# An antibody Fv against the ribonuclease P protein

An arginine on a target loop stands out at this site, met by a salt bridge from one antibody loop and by hydrogen bonds from the framework. The target is the protein component of ribonuclease P from Chloroflexota. All structures and binding changes here are computed, and none is measured.

Target sequence: MRGEQYLTKNKQYEAVYHNGNYQAGKELVFRILPNGLDFSRCGIVVSRNVGKAVVRNKVKRRVREILGKITLHPGFDIVVIARASAAEAKYSEIKKTAEDILLRAGLLAGEYEGSSSKTD

Starting design: VH: QVQLVQSGPEVKKPGASVKVSCKASGYTFDNYDLSWVRQAPGQGLEWLGWIIVEIDKANYAQKFQGRVTMTTDTSTSTASMELRSLRSDDTAVYYCARDTNYKKGKGMFLIHVGLDPWGQGTLVTVSS VL: DIQMTQSPVSLSASVGDRVTITCRASQSIKKYLNWYQQKPGRAPKLLIYYASKLHTGGPSRFSGRGSETEFSLTISSLQPEDFATYYCQQSYTVPDTFGQGTKLEIK

The two are predicted to dock like this:
Amino acid sequence: MRGEQYLTKNKQYEAVYHNGNYQAGKELVFRILPNGLDFSRCGIVVSRNVGKAVVRNKVKRRVREILGKITLHPGFDIVVIARASAAEAKYSEIKKTAEDILLRAGLLAGEYEGSSSKTD
Amino acid sequence: QVQLVQSGPEVKKPGASVKVSCKASGYTFDNYDLSWVRQAPGQGLEWLGWIIVEIDKANYAQKFQGRVTMTTDTSTSTASMELRSLRSDDTAVYYCARDTNYKKGKGMFLIHVGLDPWGQGTLVTVSS
Amino acid sequence: DIQMTQSPVSLSASVGDRVTITCRASQSIKKYLNWYQQKPGRAPKLLIYYASKLHTGGPSRFSGRGSETEFSLTISSLQPEDFATYYCQQSYTVPDTFGQGTKLEIK
Repeated sequence: MRGEQYLTKNKQYEAVYHNGNYQAGKELVFRILPNGLDFSRCGIVVSRNVGKAVVRNKVKRRVREILGKITLHPGFDIVVIARASAAEAKYSEIKKTAEDILLRAGLLAGEYEGSSSKTD
Repeated sequence: QVQLVQSGPEVKKPGASVKVSCKASGYTFDNYDLSWVRQAPGQGLEWLGWIIVEIDKANYAQKFQGRVTMTTDTSTSTASMELRSLRSDDTAVYYCARDTNYKKGKGMFLIHVGLDPWGQGTLVTVSS
Repeated sequence: DIQMTQSPVSLSASVGDRVTITCRASQSIKKYLNWYQQKPGRAPKLLIYYASKLHTGGPSRFSGRGSETEFSLTISSLQPEDFATYYCQQSYTVPDTFGQGTKLEIK
């Protein structure tokens, strides 16, 4: 996520929600929309089911940290939705889910392979 | 099977409110959005708005802003649409419809499938 | 709001005819255009999505094409069961909007 920008405007989120490709895993949902730019933008939101503000903020912060370690292909607006199970999951489980989704969607830029990405 | 089953017909007087429910089955309710569409007798289709179920956020067509509320209850897989301050020209069949996305190609972009399936419709009649 | 204009509003054709219905958007919607078929007394059914993709289970005689502002739905050989009203819908920007419909009558 270094060098990527964040979604900052409601209209950007609305466009992704309306037309974004849906990719789901256990802890995370990604909605992904081509933006026609030479960089990607990311926003993180929390599912209605995650609980109260302290828990929601903690989950959002963890997901942001995980995504901050990932290099994305340019040209996409991305909304990442943390599900209720993200509040109970280990950091490594959320990270694996994010990497699996991004790999499946073709958004991982090349050589992102951590030693933890191949756990049974 | 994926199904949307709506509440029964309603007869209302001008100025009243109506609430139409839509119960989903056969899919994971939180994974999809829902749209509401109406059709006056002998007329075309009119979109009222849609709700993003996962985050409980609705967006309404300008014409209905202030008169419509869309909600969901994920524990019962049920969507509801309430239309307030009814007028005779609100007489219509009201549909809920699942808003779906289709992935096509390998790591490729988004293909918005549109509305599939639709509920059976709920006739709301507004008469004095 | 994006206005969707269908043409013709109605048409009659014989079984076996090739029929084309058009849909024009007031501004570019890229390929975010869907087609629905509605038979009397029933809910609409999704027929074509993303301008040209046939929905699962749809008859192969239906095809869609177009991009930006100009779109069409073609039935290559009209069958009696194709009697219906057809609607286009843009899903590019909120609010979603439908064309006014094209009523297809056989004969």

Numbering is sequential along each chain shown, not by an antibody scheme. The arginine is target Arg48, held by heavy-chain Asp56, Thr72 and Thr74. A target helix presents Glu14, Tyr17, His18 and Asn19 to CDR-H2 and the light chain, while target strand residues Tyr22, Gln23, Arg31 and Ile81 face the heavy-chain loops. Each variant is built on, and compared with, the best design so far, called the template.

## The helix and the residues flanking it

Looking at heavy-chain Val53→Pro + light-chain Asp96→Tyr, the predicted binding verdict is strongly unfavorable. In the template, heavy-chain Val53 only grazes target Arg48, and light-chain Asp96 hydrogen-bonds to target His18. The variant cannot be placed reliably, so its contacts are unknown. Proline may distort CDR-H2 and tyrosine may crowd the histidine, but the two effects cannot be separated.

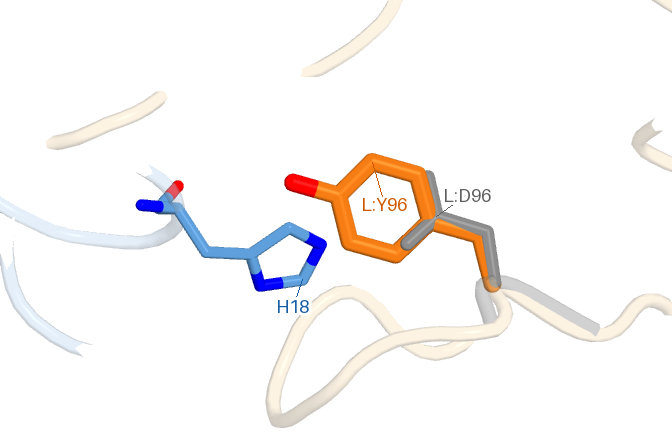
Light-chain Asp96→Tyr beside target His18, with the variant laid onto the earlier pose, the old side chain gray, the new one orange and the target blue. Each close-up shows one of several predicted models, with close polar atoms joined by dashes; only those that persist from model to model count as bonds in the text.

Heavy-chain Asn101→Arg is likely a setback for predicted binding. The asparagine hydrogen-bonds to the backbone of target Gly20, just past the helix, whereas the arginine variant yields no dependable pose. A long, charged side chain may be hard to accommodate with CDR-H3 arranged as it is in this template.

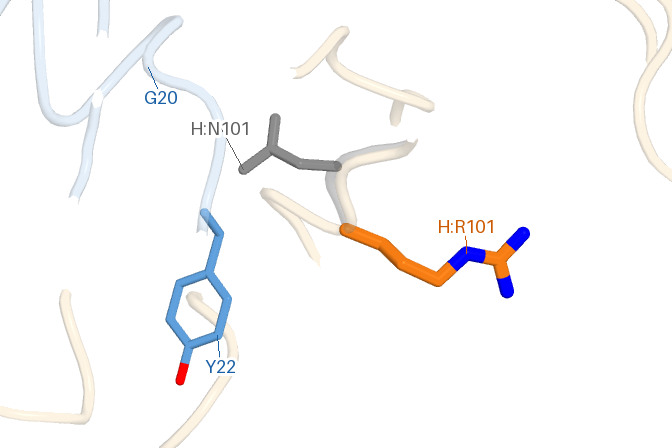
Heavy-chain Asn101→Arg near target Gly20 and Tyr22, with the variant laid onto the earlier pose.

Against the template, light-chain Ser91→Val is computed as about equivalent. This CDR-L3 position bonds to target His18 through its backbone, which valine also does while adding a bond to target Asn19. Heavy-chain His112 gains bonds to the same two residues, and heavy-chain Asn59 loses its bond to target Glu14. A backbone contact plausibly leaves some freedom in the side chain. The template stays.

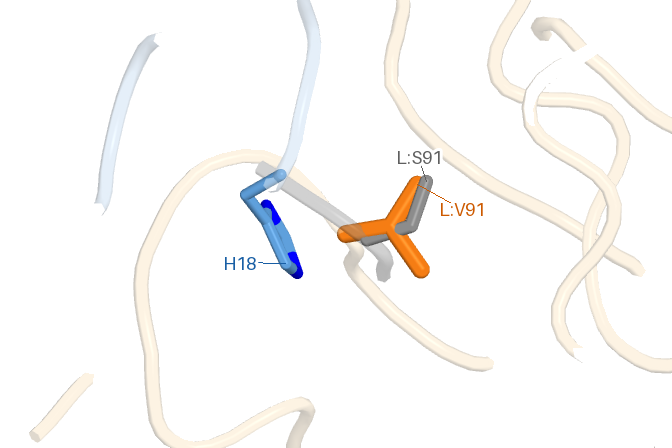
Light-chain Ser91→Val beside target His18.

For heavy-chain Asn59→Glu, the modelled verdict is strongly unfavorable. The CDR-H2 asparagine hydrogen-bonds to target Glu14, and with glutamate no trustworthy complex emerges. The previous variant loses that bond with no net penalty, so the likelier problem is repulsion between two neighboring carboxylates.

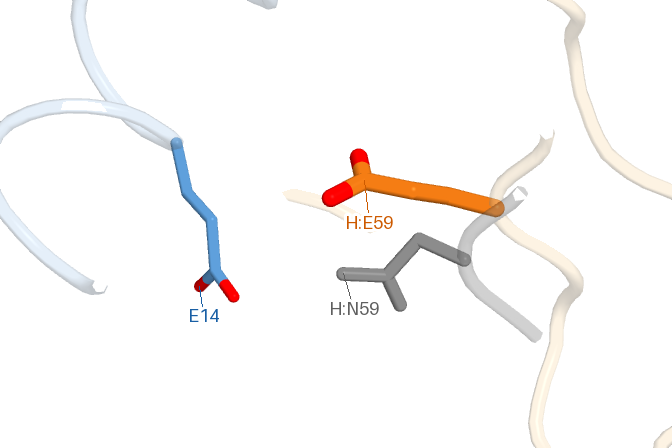
Heavy-chain Asn59→Glu beside target Glu14.

## The strand surface and the arginine loop

Heavy-chain Glu54→Leu + heavy-chain His112→Asn + light-chain Lys31→Ser is likely an improvement in predicted binding. The CDR-H2 glutamate forms a salt bridge with target Arg83 and hydrogen bonds with target Ser47. Leucine gives these up, keeps the packing against target Ser47 and Ile81 and the backbone bond to target Arg48, and also reaches target Val29. A nonpolar side chain plausibly suits this valine and isoleucine patch.

Heavy-chain Asn112 only brushes target His18, and light-chain position 31 has no lasting contact in either form. Leucine is thus the most visible explanation, though it is not tested alone. All three substitutions enter the template.

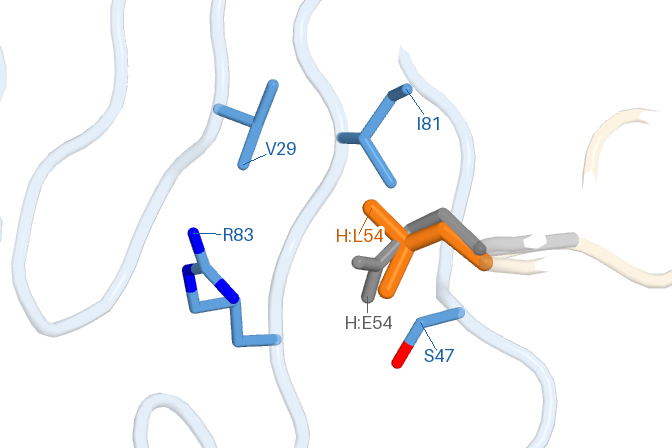
Heavy-chain Glu54→Leu among target Val29, Ser47, Ile81 and Arg83.

Compared with this new template, heavy-chain Asp33→Glu + Tyr102→Glu + Leu110→Val is computed as much worse. Beforehand, the aspartate forms a salt bridge with target Arg31, the tyrosine rests against target Tyr22 and the leucine against target Asn21. Afterwards the pose is uncertain. Lengthening the salt-bridge partner while altering two CDR-H3 packing residues may disturb too much at once.

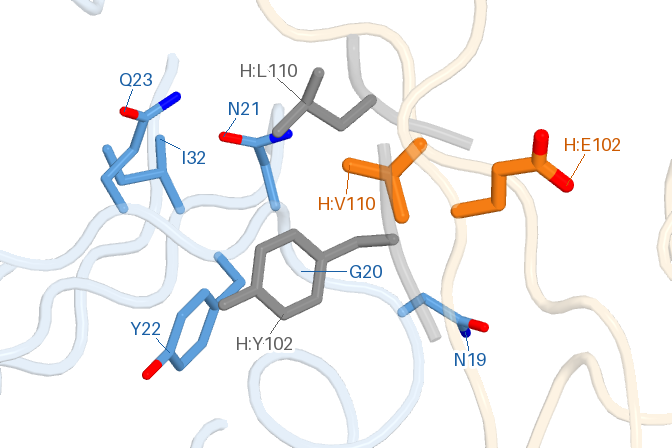
Heavy-chain Leu110→Val and Tyr102→Glu near target Asn21, Tyr22 and their neighbors.

Looking at heavy-chain Ile55→Leu + light-chain Tyr92→His, the predicted verdict is unfavorable. Leucine retains the contacts with target Tyr17 and Ile81 and adds target Val45 and Ser47, while histidine keeps the backbone bond to target Asn19. However, heavy-chain Leu54 and Thr72 both lose backbone bonds to target Arg48. The altered branching may buy extra contact at the cost of that loop's fit.

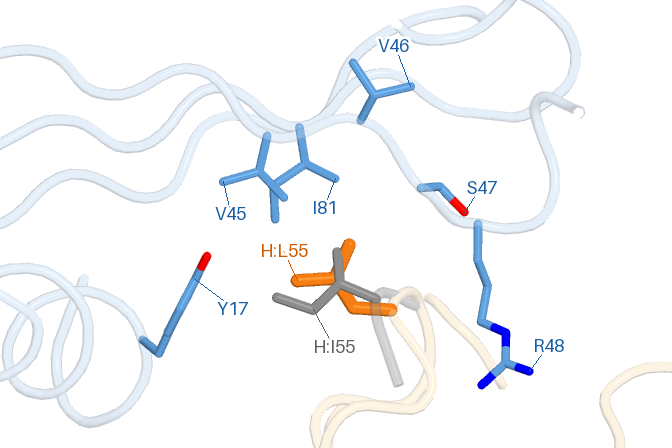
Heavy-chain Ile55→Leu among target Tyr17, Val45, Ser47, Arg48 and Ile81.

Heavy-chain Ile55→Val + heavy-chain Thr100→Val + light-chain Tyr92→Gly is expected to be a setback. The shorter heavy-chain Val55 still meets target Ile81 but no longer Tyr17. Light-chain Gly92 loses the backbone bond to target Asn19, perhaps through added flexibility, and heavy-chain position 100 makes no consistent contact either way. Both replacements of the isoleucine hint that its shape matters, although neither is isolated.

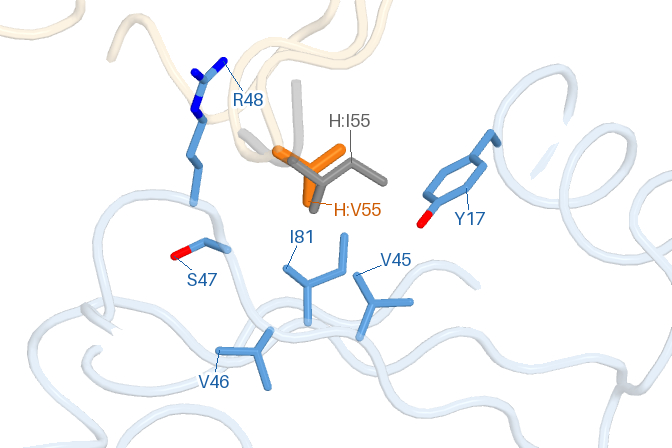
Heavy-chain Ile55→Val with target Tyr17, Ile81 and the stretch from Val45 to Arg48.

Relative to the template, heavy-chain Asp56→Tyr + Gly107→Pro + Phe109→Tyr is modelled as roughly equivalent. Heavy-chain Tyr56 trades the salt bridge with target Arg48 for packing and a hydrogen bond at target Asn49, and two backbone bonds to the arginine disappear. In CDR-H3, proline nestles against target Asn21, Ile32, Phe76, Ala105 and Leu107, where glycine has no stable contact, while heavy-chain Tyr109 stays unengaged. The new packing may offset the losses. None of these is carried forward.

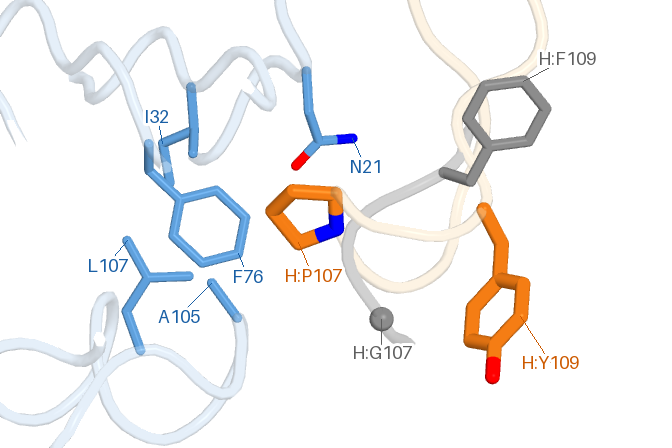
Heavy-chain Gly107→Pro and Phe109→Tyr near target Asn21, Ile32, Phe76, Ala105 and Leu107, with the old binder laid onto the new pose.

For heavy-chain Asp56→Trp alone, the computed verdict is strongly unfavorable. Tryptophan lies against target Arg48 and Asn49 but cannot form the salt bridge, and heavy-chain Leu54 and Thr72 again lose their backbone bonds to the arginine. The aspartate appears to organize this small network, and here there is no new CDR-H3 packing to compensate.

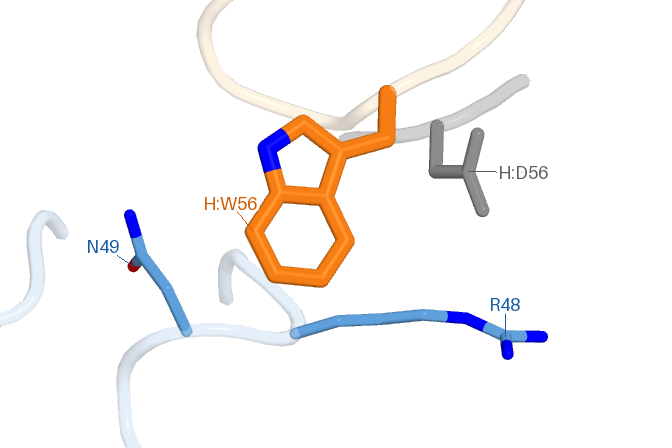
Heavy-chain Asp56→Trp beside target Arg48 and Asn49.

Heavy-chain Asn31→Asp is predicted to be an improvement. In the current template this CDR-H1 asparagine hydrogen-bonds to target Arg83, whereas aspartate bonds to target Tyr22. That exchange does not by itself explain the gain. A negative charge may suit the vicinity of the arginine, although no salt bridge is seen. The aspartate joins the template.

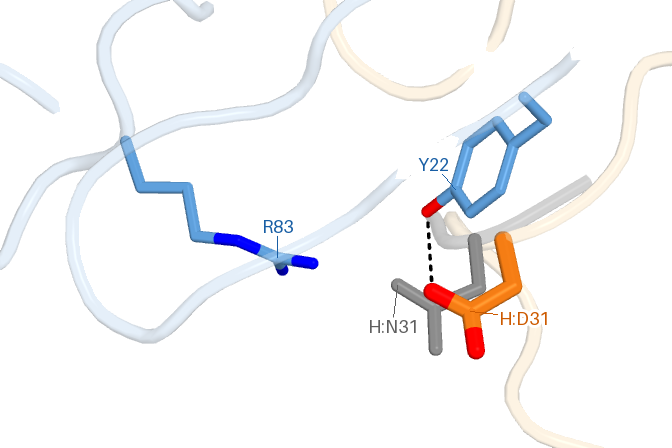
Heavy-chain Asn31→Asp with target Tyr22 and Arg83.

## The helix face and the adjoining strand

Against the updated template, light-chain Asp96→Asn is computed as much worse. The hydrogen bond to target His18 vanishes, the pose shifts, and light-chain Val94 comes away from target Glu14. Since asparagine is nearly the same size as aspartate, the carboxylate itself seems to matter. This also fits the earlier variant containing tyrosine here.

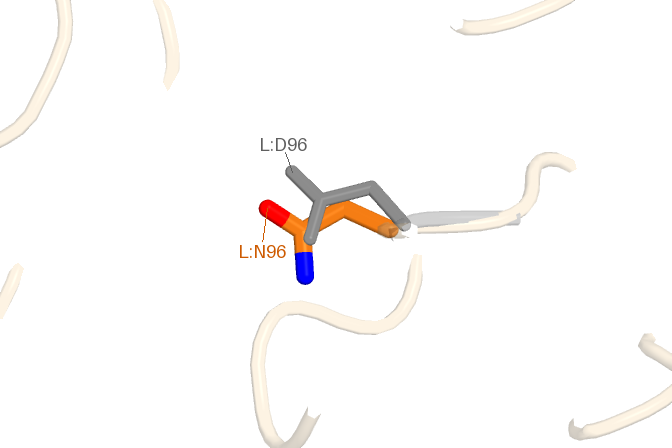
Light-chain Asp96→Asn, with the old binder laid onto the new pose and no target residue close enough to draw.

Looking at heavy-chain Asn101→Tyr + Tyr102→Trp + Asn112→His, the predicted verdict is strongly unfavorable. The new tyrosine leans on target Tyr22, replacing only glancing contacts, and the tryptophan, like its predecessor in this template, finds no regular partner. Heavy-chain Asn112, by now bonded to target Asn19, gives way to a histidine bonded to the backbone of target His18. Three larger side chains may strain CDR-H3, but the contacts do not account for so large a drop.

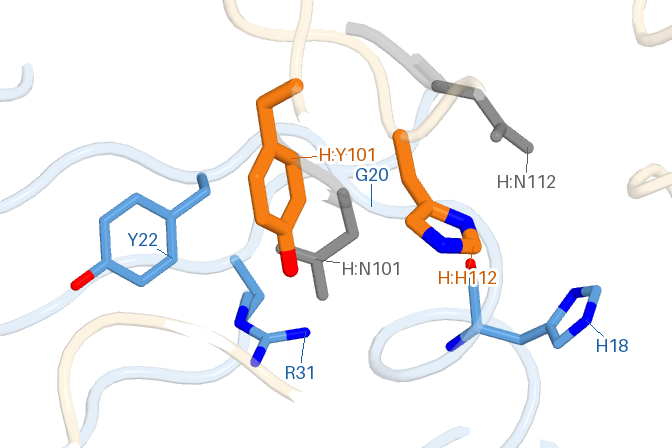
Heavy-chain Asn101→Tyr and Asn112→His near target His18, Gly20, Tyr22 and Arg31, with the old binder laid onto the new pose.

Heavy-chain Asn112→Arg + light-chain Ser91→Thr is likely a setback for modelled binding. Threonine preserves the backbone bond to target His18. Arginine, like histidine before it, swaps the bond with target Asn19 for one to the backbone of target His18, and heavy-chain Phe109 gains contact with target Asn21. A compact residue may fit heavy-chain position 112 better, though the threonine could share the blame.

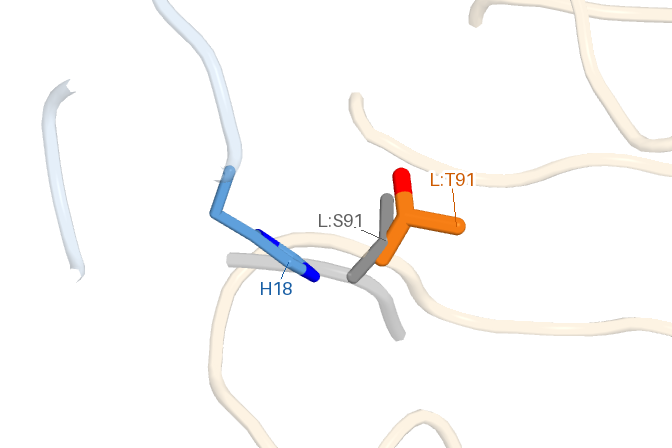
Light-chain Ser91→Thr beside target His18.

Set against the template, heavy-chain Asp31→Ala + Ile52→Thr + Tyr102→Ser is computed as far worse. The aspartate bonds to target Tyr22, the isoleucine presses on target Tyr17, and the tyrosine has no persistent contact. The variant has no reliable placement. Removing a hydrogen-bonding group while making a nonpolar contact smaller and more polar is a plausible cause.

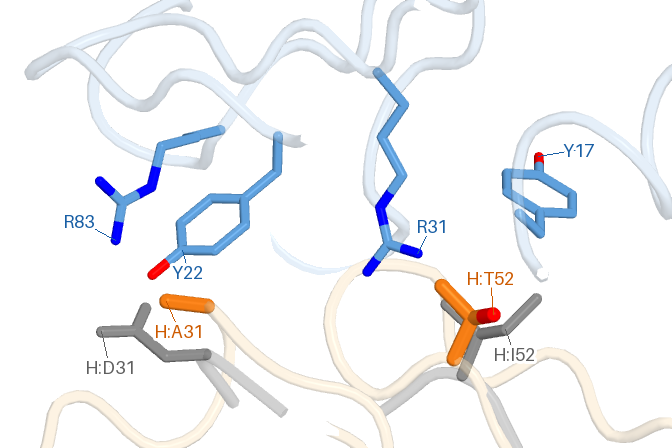
Heavy-chain Asp31→Ala and Ile52→Thr with target Tyr17, Tyr22, Arg31 and Arg83.

For light-chain Tyr32→Lys, the predicted verdict is favorable. The CDR-L1 tyrosine simply rests against target Asn19, whereas lysine hydrogen-bonds to it, a natural pairing of an amine with an amide. CDR-H3 also engages further: heavy-chain Met108 meets target Asn21 and Gln23, and heavy-chain Phe109 bonds backbone to backbone with target Tyr22. Removing the ring may let that loop settle along the strand. Lysine is carried forward.

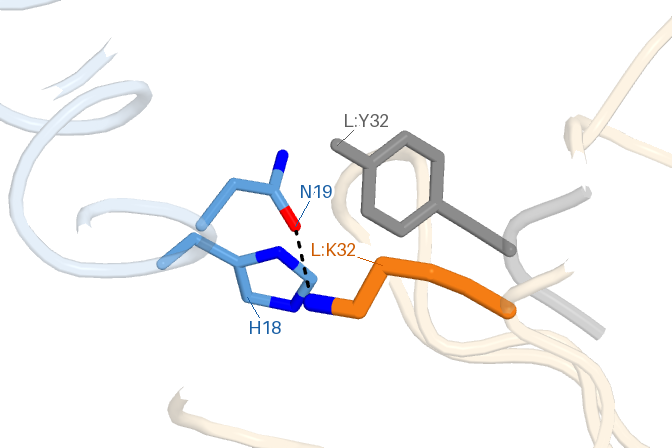
Light-chain Tyr32→Lys beside target His18 and Asn19.

Heavy-chain Asn59→Tyr + Asn101→Arg is expected to be an improvement. Where asparagine now only skims target Glu14, tyrosine covers both target Glu14 and Tyr17 without adding negative charge. Arginine lies against target Tyr22 from a previously unengaged position, while heavy-chain Lys57 loses contact with target Tyr17. The same arginine is unfavorable alone in the starting design, so either the tyrosine outweighs it or the changed surroundings now accommodate it. Both substitutions are kept.

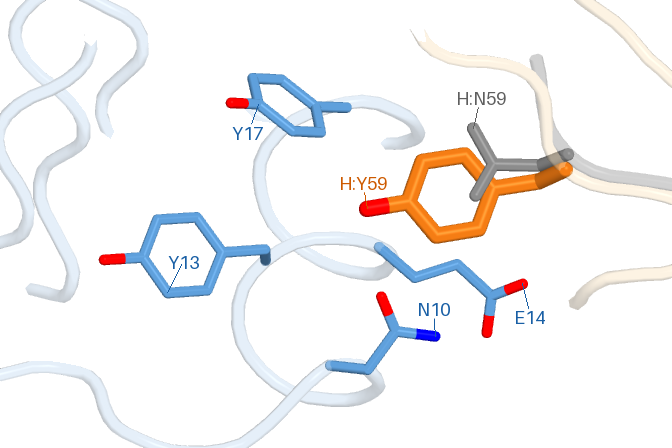
Heavy-chain Asn59→Tyr among target Asn10, Tyr13, Glu14 and Tyr17.

## The whole interface

This last variant is the best overall, with a confidently modelled interface and predicted binding far better than the starting design's. It carries heavy-chain Asn31→Asp + Glu54→Leu + Asn59→Tyr + Asn101→Arg + His112→Asn and light-chain Lys31→Ser + Tyr32→Lys.

Final design: VH: QVQLVQSGPEVKKPGASVKVSCKASGYTFDDYDLSWVRQAPGQGLEWLGWIIVLIDKAYYAQKFQGRVTMTTDTSTSTASMELRSLRSDDTAVYYCARDTRYKKGKGMFLINVGLDPWGQGTLVTVSS VL: DIQMTQSPVSLSASVGDRVTITCRASQSIKSKLNWYQQKPGRAPKLLIYYASKLHTGGPSRFSGRGSETEFSLTISSLQPEDFATYYCQQSYTVPDTFGQGTKLEIK

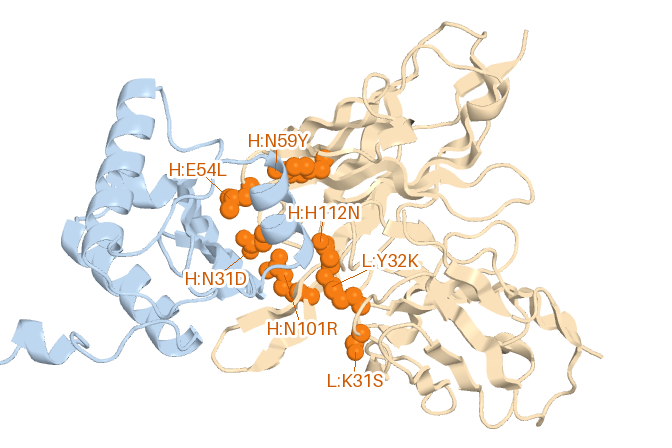
The final complex, with the target pale blue, the binder pale orange and the side chains that differ from the start as orange spheres.

The predictions favor short acidic side chains at specific anchors: heavy-chain Asp56 against target Arg48, and light-chain Asp96 against target His18. Heavy-chain Asp33 also retains its salt bridge with target Arg31, though it is never tested alone. Aspartate is preferred to asparagine at heavy-chain position 31, even without a firm contact in the final model.

Between the anchors, the favored surface is nonpolar or aromatic. Heavy-chain Trp50, Ile52, Ile55 and Tyr59 surround target Tyr17, and heavy-chain Leu54 covers target Val29 and Ile81. At target Asn19, the predictions prefer a hydrogen-bonding lysine to tyrosine at light-chain position 32. They also favor designs in which CDR-H3 lies along the target strand, packing through heavy-chain Met108, Phe109 and Ile111, with a compact asparagine following them.

The predictions argue against an acid facing target Glu14, a neutral replacement for light-chain Asp96, and a bulky ring in place of heavy-chain Asp56. They also disfavor trading the backbone hydrogen bonds to target Arg48 for extra packing, since no variant that does so comes out ahead.